Interviewer: The target is a DUF5619 domain-containing protein from Archaeoglobales: MEVEVKIKDYEIDFEKATSLANSIASNFGEAMLLSWCDYKRGVRNPDVECCGENSWEIYAKNRGGNLKIKINEDYAFMFRIQ

The starting antibody Fv, numbered sequentially along each chain, is: VH: QVQLQQSGAELVKPGASVKLSCKASGYTFTLYEIYWVKQRPGQGLEWIGEIVPLNAITNFNEKFKSKATLTVDKSSSTAYMQLSSLTSEDSAVYYCTRDPYSVYWGQGTLVTVSA VL: DIQMTQSPASLSVSVGETVTITCRASENIDWFLAWYQQKQGKSPQLLVYAASKLADGVPSRFSGSGSGTQYSLKINSLQSEDFGSYYCQHIGRDSITFGGGTKLEIK

Predicted structure:
């Protein structure tokens, strides 16, 4: 499952994007944050090169990640709804 | 500098409870999982459970589900583990560590359960 | 739950030797496996992640390999600072599982 959020005429920062993603995810059940990517800063967690491109997503899928939330082209979050 | 600073050694009686702390610094506390690991004297490592500080969602090793309670205090960037109904089997060093692929470990807290 | 069988439980070896430690999983775990070193009285330190990737600052004499259910940590040209205990770890969907450990002692 994937949710994409487009925010016009407002510069959302990573802290606010994280809060928004968590709020959206919580509507689907107990939402465990597994991984994320901040494309604006080039930072991700986990920061690993295990599985080719998008290793942070592949890590989350291995841990049962089933919800991706994208905010603009700037931020993405992987949750496990459990 | 990422640091996980754990609380000091505990000497406790059987049947009591103890609450261990793990204070995080040098990173955004809410964005990274905290894992807890047990090591009995001369024994290997054993995973207890994990907590995501963002919303306090937990996941446990089934063996520890009724033994351990994991919580966080976001305002102090501190994770806690409470161990209940202590027995001699709970005498161990307990570590907190930061997910993923545990690069950052606390120094460990020794818990001794003495009759 | 996935069981991780680590062998040998202990080794007595000399500086300069090559050591291989193995970890077998009870089912296919792919490459979601790590190796840790723990020196006496210290916290564990990450050596290898994703089965074969060296953690930052780890000497190239360490290498990890394997796939499916069989994984190995190799230490070439053992140094005196390499003595201690070694653990494999699987990071899975529902659990994180350590192997039983390997104590590496000087002969």
């Amino acid at each position: 499952m994937e949710v994409e959020v487009k925010i016009k005429d407002y510069e959302i920062d990573f802290e606010k994007a994280t809060s928004l993603a968590n709020s959206i995810a919580s509507n689907f059940g107990e939402a465990m944050l597994l991984s994320w990517c901040d494309y604006k800063r080039g930072v991700r967690n986990p920061d690993v090169e295990c599985c080719g491109e998008n290793s942070w997503e592949i890590y989350a899928k291995n841990r049962g990640g089933n919800l991706k939330i994208k905010i603009n082209e700037d931020y993405a979050f992987m949750f496990r709804i459990q | 500098q990422v640091q996980l600073q754990q609380s000091g050694a505990e000497l406790v009686k059987p049947g009591a409870s103890v609450k261990l702390s793990c204070k995080a610094s040098g990173y955004t506390f809410t964005l990274y999982e905290i894992y807890w690991v047990k090591q009995r004297p001369g024994q290997g490592l054993e995973w207890i459970g994990e907590i995501v500080p963002l919303n306090a969602i937990t996941n446990f090793n089934e063996k520890f589900k009724s033994k351990a309670t994991l919580t966080v205090d976001k305002s102090s960037s501190t994770a806690y583990m409470q161990l209940s109904s202590l027995t001699s089997e709970d005498s161990a060093v307990y570590y907190c560590t930061r997910d993923p692929y545990s690069v950052y470990w606390g120094q460990g807290t020794l818990v001794t359960v003495s009759a | 739950d996935i069981q991780m069988t680590q062998s040998p439980a202990s080794l007595s070896v000399s500086v300069g030797e090559t050591v291989t430690i193995t970890c077998r999983a009870s089912e296919n775990i792919d490459w979601f496996l790590a190796w840790y070193q723990q020196k006496q009285g210290k916290s564990p330190q990450l050596l290898v992640y994703a089965a074969s990737k060296l953690a930052d600052g780890v000497p190239s004499r360490f290498s990890g390999s394997g796939s499916g259910t069989q994984y190995s940590l190799k230490i070439n040209s053992l140094q005196s600072e390499d003595f201690g205990s070694y653990y494999c770890q699987h990071i899975g969907r529902d659990s994180i599982t350590f192997g039983g450990g390997t104590k590496l002692e000087i002969k």

Designer: Every structure and outcome here is a model prediction, and experiments might show otherwise.

Interviewer: Take VL p.Ile91Leu + p.Arg93Gly. Ile91 hydrogen-bonds through its backbone to target Asn62. Arg93 lies against target Arg63 and Gly64 and makes a backbone hydrogen bond to Arg80, despite their like charges. Enhancing, neutral or detrimental?

Designer: Detrimental, by prediction. Gly93 gains a backbone bond to target Arg63, but VL Gly92 loses its own, and the bonds to Asn62 and Arg80 disappear. Those losses may outweigh any relief from repulsion. The starting design remains the incumbent.

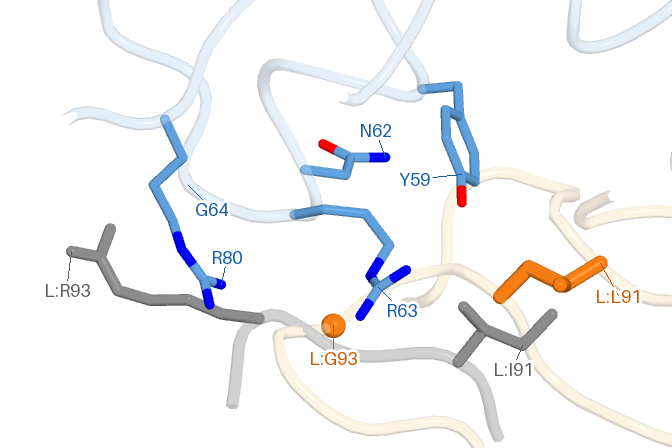
VL p.Ile91Leu + p.Arg93Gly near target Asn62, Arg63 and Arg80, with old side chains gray, new ones orange and target residues blue. These views use one predicted model apiece and draw its polar contacts as dashes; the text counts only contacts that most of the models share.

Interviewer: Next is VH p.Leu31Tyr with VL p.Trp31Leu + p.Ile91Asn. VH Leu31 nestles against target Phe14, Thr18 and Trp36, VL Trp31 covers target Cys50 and Cys51, and Ile91 bonds to Asn62. Does this variant at least match the incumbent?

Designer: No, it is predicted to fall short. VH Tyr31 and VL Asn91 preserve the old contacts, but VL Leu31 has no lasting partner. Losing the broad tryptophan ring is a plausible cause.

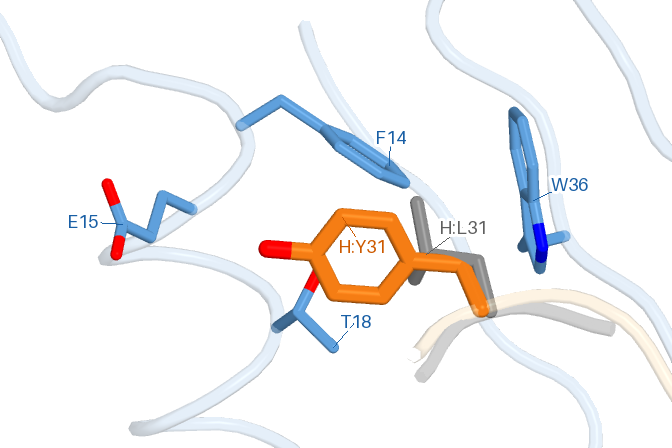
VH p.Leu31Tyr beside target Phe14, Thr18 and Trp36.

Interviewer: In VH p.Tyr32Pro with VL p.Gly92His, the tyrosine rests on target Trp36 and Asn45, and the glycine backbone bonds to target Arg63. Weaker or stronger?

Designer: Much weaker in the model, with no reliable placement of the antibody. Proline restricts the backbone and histidine adds bulk, so either might distort its loop.

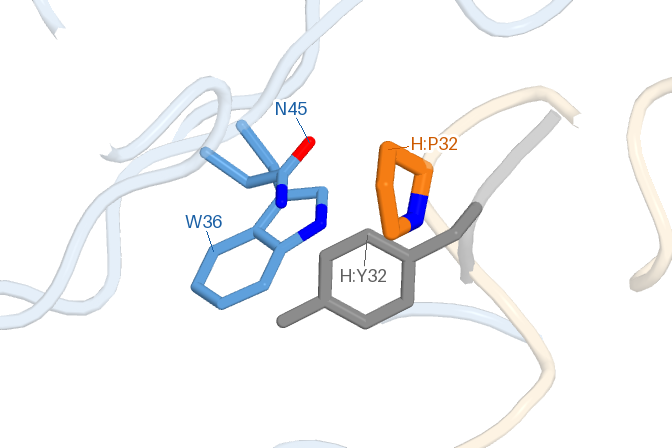
VH p.Tyr32Pro with target Trp36 and Asn45.

Interviewer: What happens with VH p.Tyr32Leu + p.Tyr35Gln and VL p.Phe32His? Tyr32 meets target Trp36 and Asn45, Tyr35 has no stable target contact, and Phe32 leans on target Tyr59 and Asn62.

Designer: Predicted binding drops sharply. VH Leu32 loses target Trp36, while VL His32 hydrogen-bonds to Asn62 but leaves Tyr59. Lost aromatic packing may be responsible. VH Gln35 still makes no steady contact, though it could act indirectly.

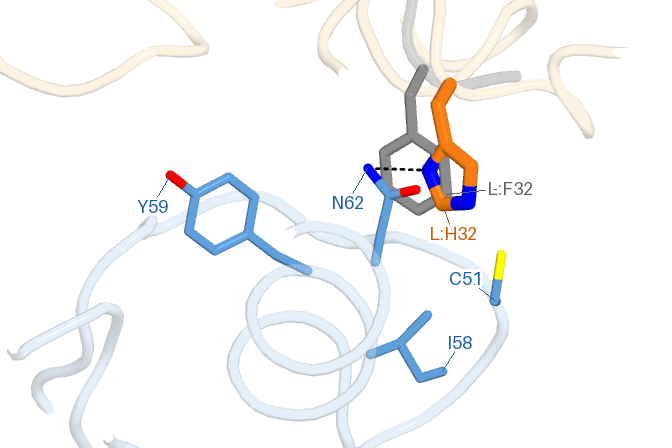
VL p.Phe32His near target Ile58, Tyr59 and Asn62.

Interviewer: Consider VH p.Glu33Ile + p.Asn55Phe with VL p.Arg93Asp. Glu33 forms a salt bridge with target Arg63, Asn55 hydrogen-bonds to target Asn22 and the Ala31 backbone, and Arg93 sits by target Arg63 and Arg80. Is binding impaired?

Designer: Yes, severely, the model predicts, and no trustworthy complex emerges. Phenylalanine cannot make asparagine's side-chain hydrogen bonds, which may matter, but the replacements cannot be separated.

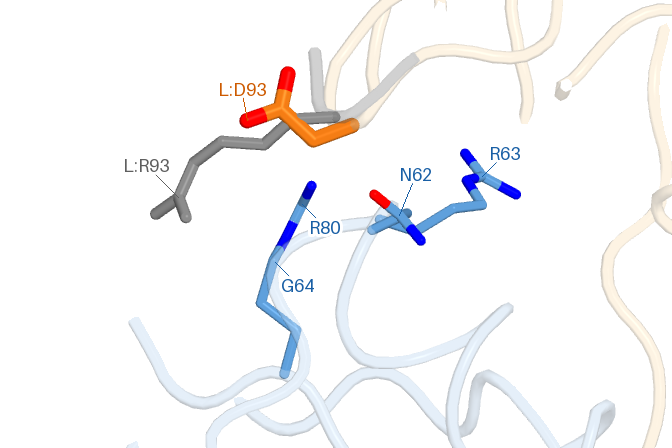
VL p.Arg93Asp near target Arg63, Gly64 and Arg80.

Interviewer: Keep or cut VH p.Leu54Phe with VL p.Arg93Tyr? Leu54 fits against target Thr18, Asn22 and Leu33, while Arg93 adjoins target Arg63, Gly64 and Arg80.

Designer: Cut; computed binding is far worse. VL Tyr93 retains the contacts and adds a backbone bond to target Asn62. VH Phe54, however, shifts to target Ser19 and Asn22, and VH Asn55 loses its Asn22 bond. The ring may fit poorly where leucine sits.

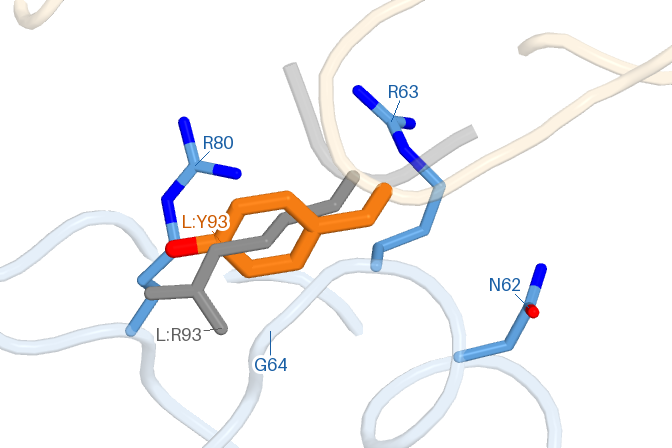
VL p.Arg93Tyr alongside target Asn62, Arg63 and Arg80.

Interviewer: How would you classify VH p.Tyr32Gln with VL p.Lys53Thr? Tyr32 lies on target Trp36 and Asn45, and Lys53 only grazes target Glu49.

Designer: As detrimental to predicted affinity. VH Gln32 hydrogen-bonds to target Asn45 but gives up Trp36, and VL Thr53 merely brushes target Cys50. A polar bond seems a poor exchange for aromatic packing here.

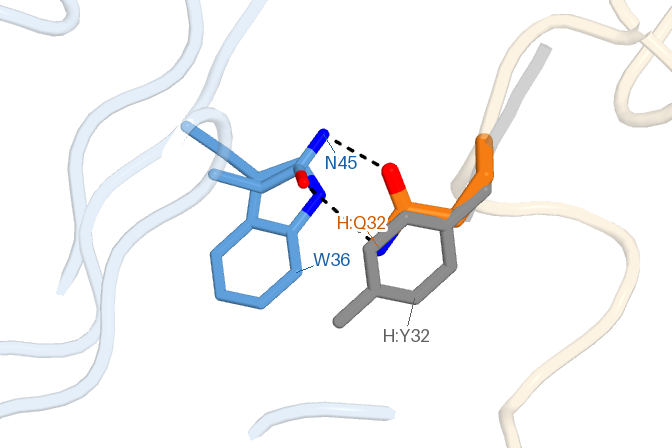
VH p.Tyr32Gln next to target Trp36 and Asn45.

Interviewer: Now VL p.Phe32Tyr + p.Tyr49Arg + p.Arg93Tyr. Phe32 touches target Tyr59 and Asn62, the framework residue Tyr49 touches target Val48, and Arg93 borders target Arg63 and Arg80. Is this as good as the incumbent?

Designer: No, it is expected to bind less well. VL Tyr32 and Arg49 hydrogen-bond to the backbones of target Ile58 and Asp47 respectively, and Tyr93 packs against Arg80. But packing on target Tyr59, Val48 and Cys51 is lost, perhaps costing more than those gains repay.

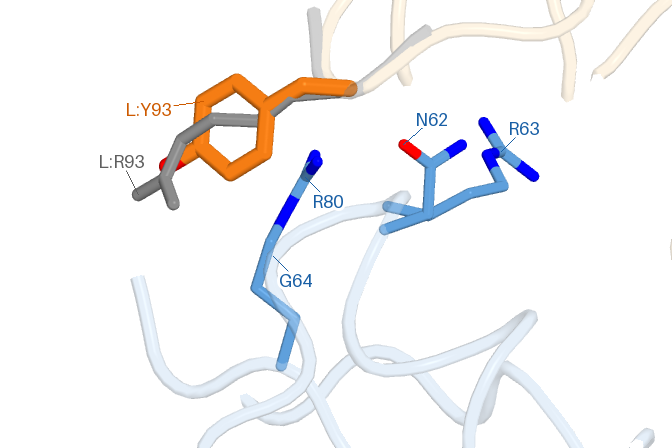
VL p.Arg93Tyr with target Arg63, Gly64 and Arg80.

Interviewer: VH p.Tyr101Arg with VL p.Lys53Gly replaces a tyrosine lying on target Val48 and a lysine skimming target Glu49. Stronger or weaker?

Designer: Far weaker by prediction, without a dependable binding arrangement. A charged side chain probably suits that nonpolar valine badly, though the glycine could contribute.

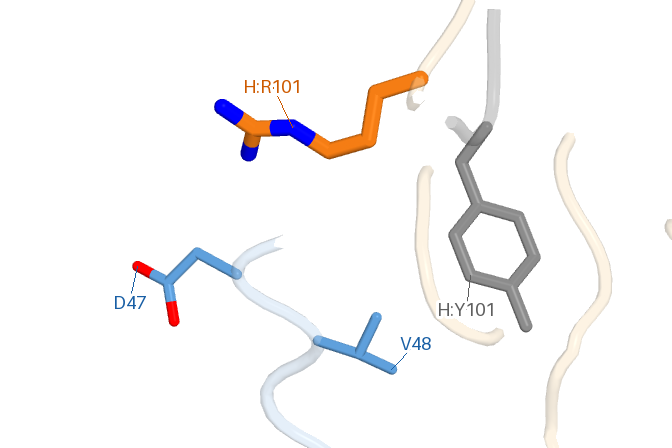
VH p.Tyr101Arg near target Asp47 and Val48.

Interviewer: Where does binding go with VH p.Glu50Asp and VL p.Phe32Leu + p.Ile91His? Glu50 touches target Met32 and pairs with Arg63, Phe32 meets target Tyr59 and Asn62, and Ile91 bonds to Asn62.

Designer: Down, in the model. VH Asp50 loses the salt bridge, presumably because it is too short. VL Leu32 keeps its partners, and His91 touches target Arg63, but the backbone bonds from VL positions 91 and 92 vanish.

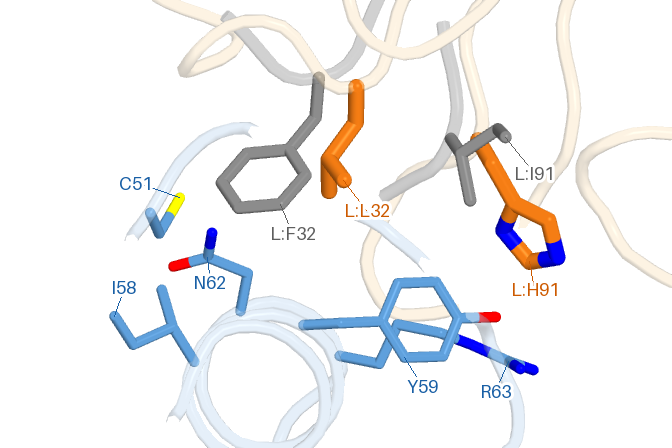
VL p.Phe32Leu + p.Ile91His near target Tyr59, Asn62 and Arg63.

Interviewer: Does VH p.Leu54Arg + p.Ile57Ser + p.Asn59Phe impair binding? Leu54 contacts target Thr18, Asn22 and Leu33, Ile57 covers target Glu30 and Met32, and Asn59 lightly touches target Met32, Arg63 and Arg80.

Designer: Yes, heavily, by prediction, and the model cannot settle on a complex. Replacing the nonpolar leucine and isoleucine may strip CDR-H2 of its grip on target Met32 and Leu33.

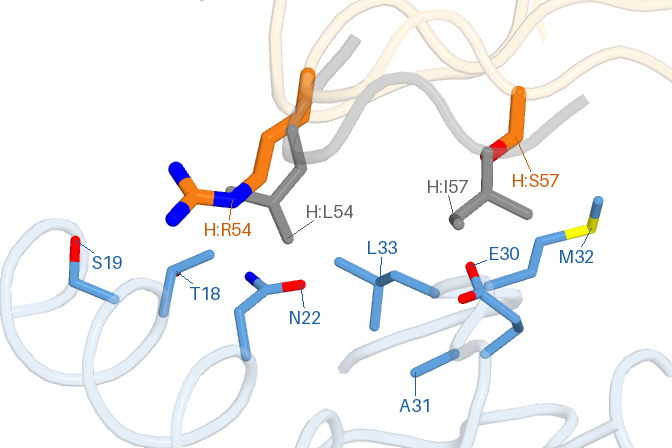
VH p.Leu54Arg + p.Ile57Ser among target Thr18, Asn22, Met32 and Leu33.

Interviewer: Give me a call on VH p.Glu33Leu + p.Ile57Val with VL p.Arg93Gly. Glu33 pairs with target Arg63, Ile57 rests on target Glu30 and Met32, and Arg93 sits close to target Arg80.

Designer: Keep; predicted binding improves, making this the incumbent. VH Leu33 trades the salt bridge for packing on target Met32, and Val57 adds Ala31. VL Gly93 makes backbone bonds to target Asn62, Arg63 and Arg80, although Gly92 loses its bond. VH Glu50 gains a salt bridge to target Arg80, and VH Thr58 a backbone bond to Gln82.

Better packing and less charge repulsion may work together. The same glycine appears in a weaker variant alongside VL Leu91, so it cannot take sole credit.

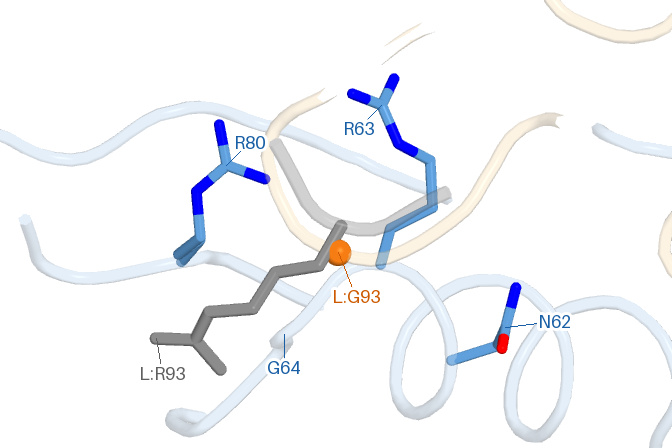
VL p.Arg93Gly beside target Asn62, Arg63 and Arg80.

Interviewer: On that background, classify VH p.Pro100Ala with VL p.Gly92Tyr. Pro100 sits against target Pro46 and Tyr59, and Gly92 now hardly reaches target Asn62.

Designer: Detrimental, as computed. VH Ala100 keeps only target Tyr59. VL Tyr92 gains packing on Asn62 and VL Ile96 on Arg63, but VL Ile91 loses both, and VH Leu33 leaves Met32. The added bulk or the missing proline ring may unsettle neighboring loops.

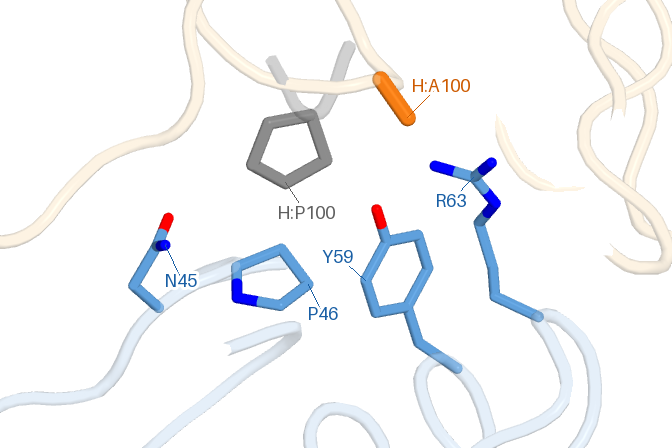
VH p.Pro100Ala near target Pro46 and Tyr59.

Interviewer: In VH p.Val52Ser + p.Tyr101Trp, the valine contacts target Met32 and Leu33, and the tyrosine target Pro46 and Val48. Does this variant measure up to the incumbent?

Designer: Yes, it is predicted to surpass it, and both replacements carry forward. VH Trp101 spans target Val48 and Tyr59, and VL Phe32 gains packing on Tyr59. VH Ser52 scarcely touches the valine's partners. The larger ring plausibly helps, though neither replacement appears alone.

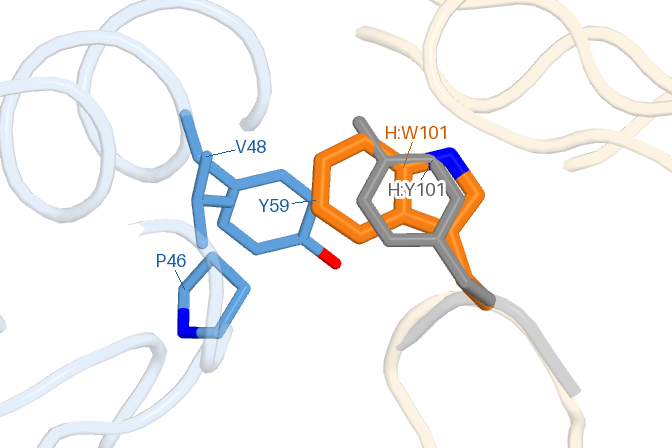
VH p.Tyr101Trp with target Pro46, Val48 and Tyr59.

Interviewer: Weaker or stronger with VH p.Leu54Asn and VL p.Gly93Asp? Leu54 lies on target Thr18, Asn22 and Leu33, and the Gly93 backbone bonds to target Asn62, Arg63 and Arg80.

Designer: Weaker, the model suggests. VH Asn54 hydrogen-bonds to target Asn22 but abandons Thr18 and Leu33. VL Asp93 forms no salt bridge with the nearby arginines, and the Arg63 backbone bond passes to VL Gly92. Lost leucine packing is the likelier cost.

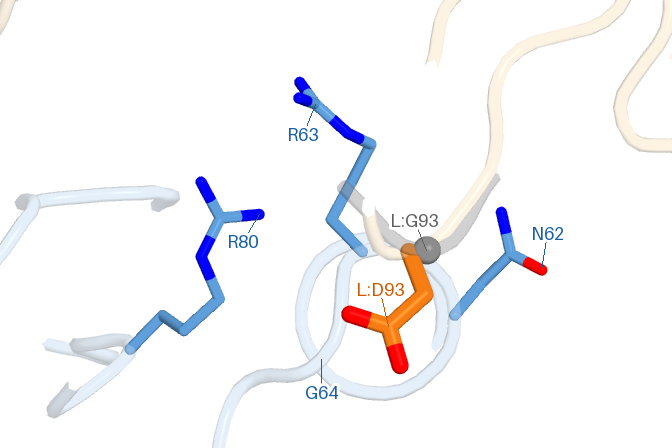
VL p.Gly93Asp near target Asn62, Arg63 and Arg80.

Interviewer: What happens with VH p.Tyr32Phe + p.Leu33Tyr and VL p.Gly93His? Tyr32 touches target Trp36 and Asn45, Leu33 touches target Met32, and Gly93 bonds to target Asn62, Arg63 and Arg80.

Designer: Predicted binding falls steeply. VH Phe32 keeps its contacts, VH Tyr33 hydrogen-bonds to target Tyr59 and Arg63, and VL His93 packs against Arg63 and Gly64. Tyr33 leaves target Met32 and VH Thr58 loses Gln82, but the contacts do not readily explain so large a drop.

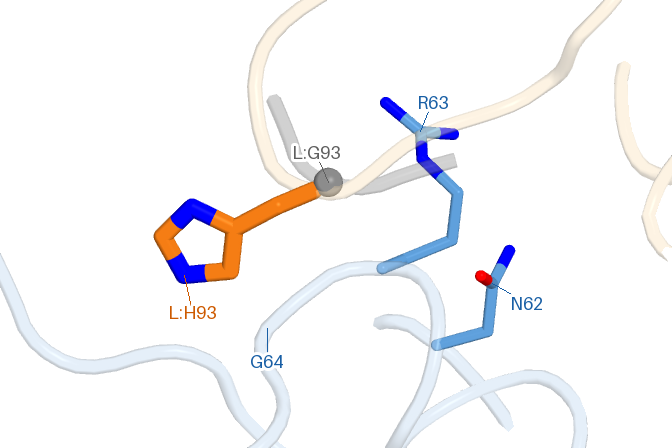
VL p.Gly93His beside target Asn62, Arg63 and Gly64.

Interviewer: Which design is best overall?

Designer: The one carrying VH p.Glu33Leu + p.Val52Ser + p.Ile57Val + p.Tyr101Trp and VL p.Arg93Gly. It has a confidently modelled interface and is predicted to bind far better than the start: VH: QVQLQQSGAELVKPGASVKLSCKASGYTFTLYLIYWVKQRPGQGLEWIGEISPLNAVTNFNEKFKSKATLTVDKSSSTAYMQLSSLTSEDSAVYYCTRDPWSVYWGQGTLVTVSA VL: DIQMTQSPASLSVSVGETVTITCRASENIDWFLAWYQQKQGKSPQLLVYAASKLADGVPSRFSGSGSGTQYSLKINSLQSEDFGSYYCQHIGGDSITFGGGTKLEIK

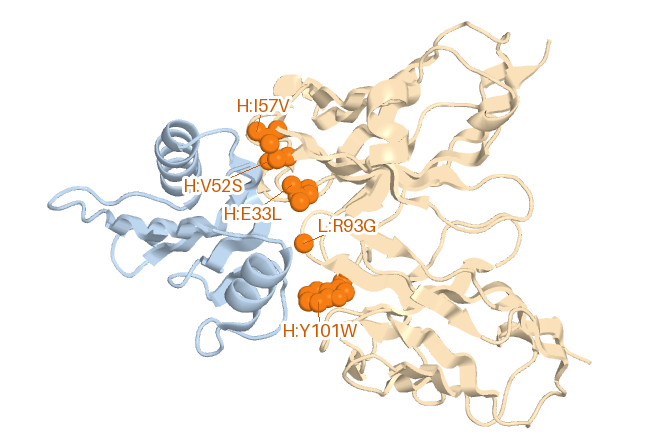
The whole final complex, with the target pale blue, the binder pale orange and side chains that differ from the start as orange spheres.

Interviewer: What does this target want from a binder?

Designer: The predictions favor nonpolar side chains of modest size at VH Leu33, Leu54 and Val57, around target Met32 and Leu33, with VH Leu31 against target Phe14 and Trp36. They favor rings elsewhere: VH Tyr32 on target Trp36, and VH Pro100, VH Trp101 and VL Phe32 around target Tyr59. VL Trp31 ends up on target Ile58.

Polar contacts complete the fit. VH Glu50 reaches target Arg63 and Arg80, VH Asp99 pairs with Arg63, and VH Asn55 bonds to target Asn22 and Ala31. In CDR-L3, Ile91 and Gly93 offer backbone bonds along target Asn62, Arg63 and Arg80.

Because the replacements come in groups, the cautions are tentative. The predictions discourage trading packing for a hydrogen bond, enlarging VL Gly92, shortening VH Glu50, or putting arginine at VH 54 or 101.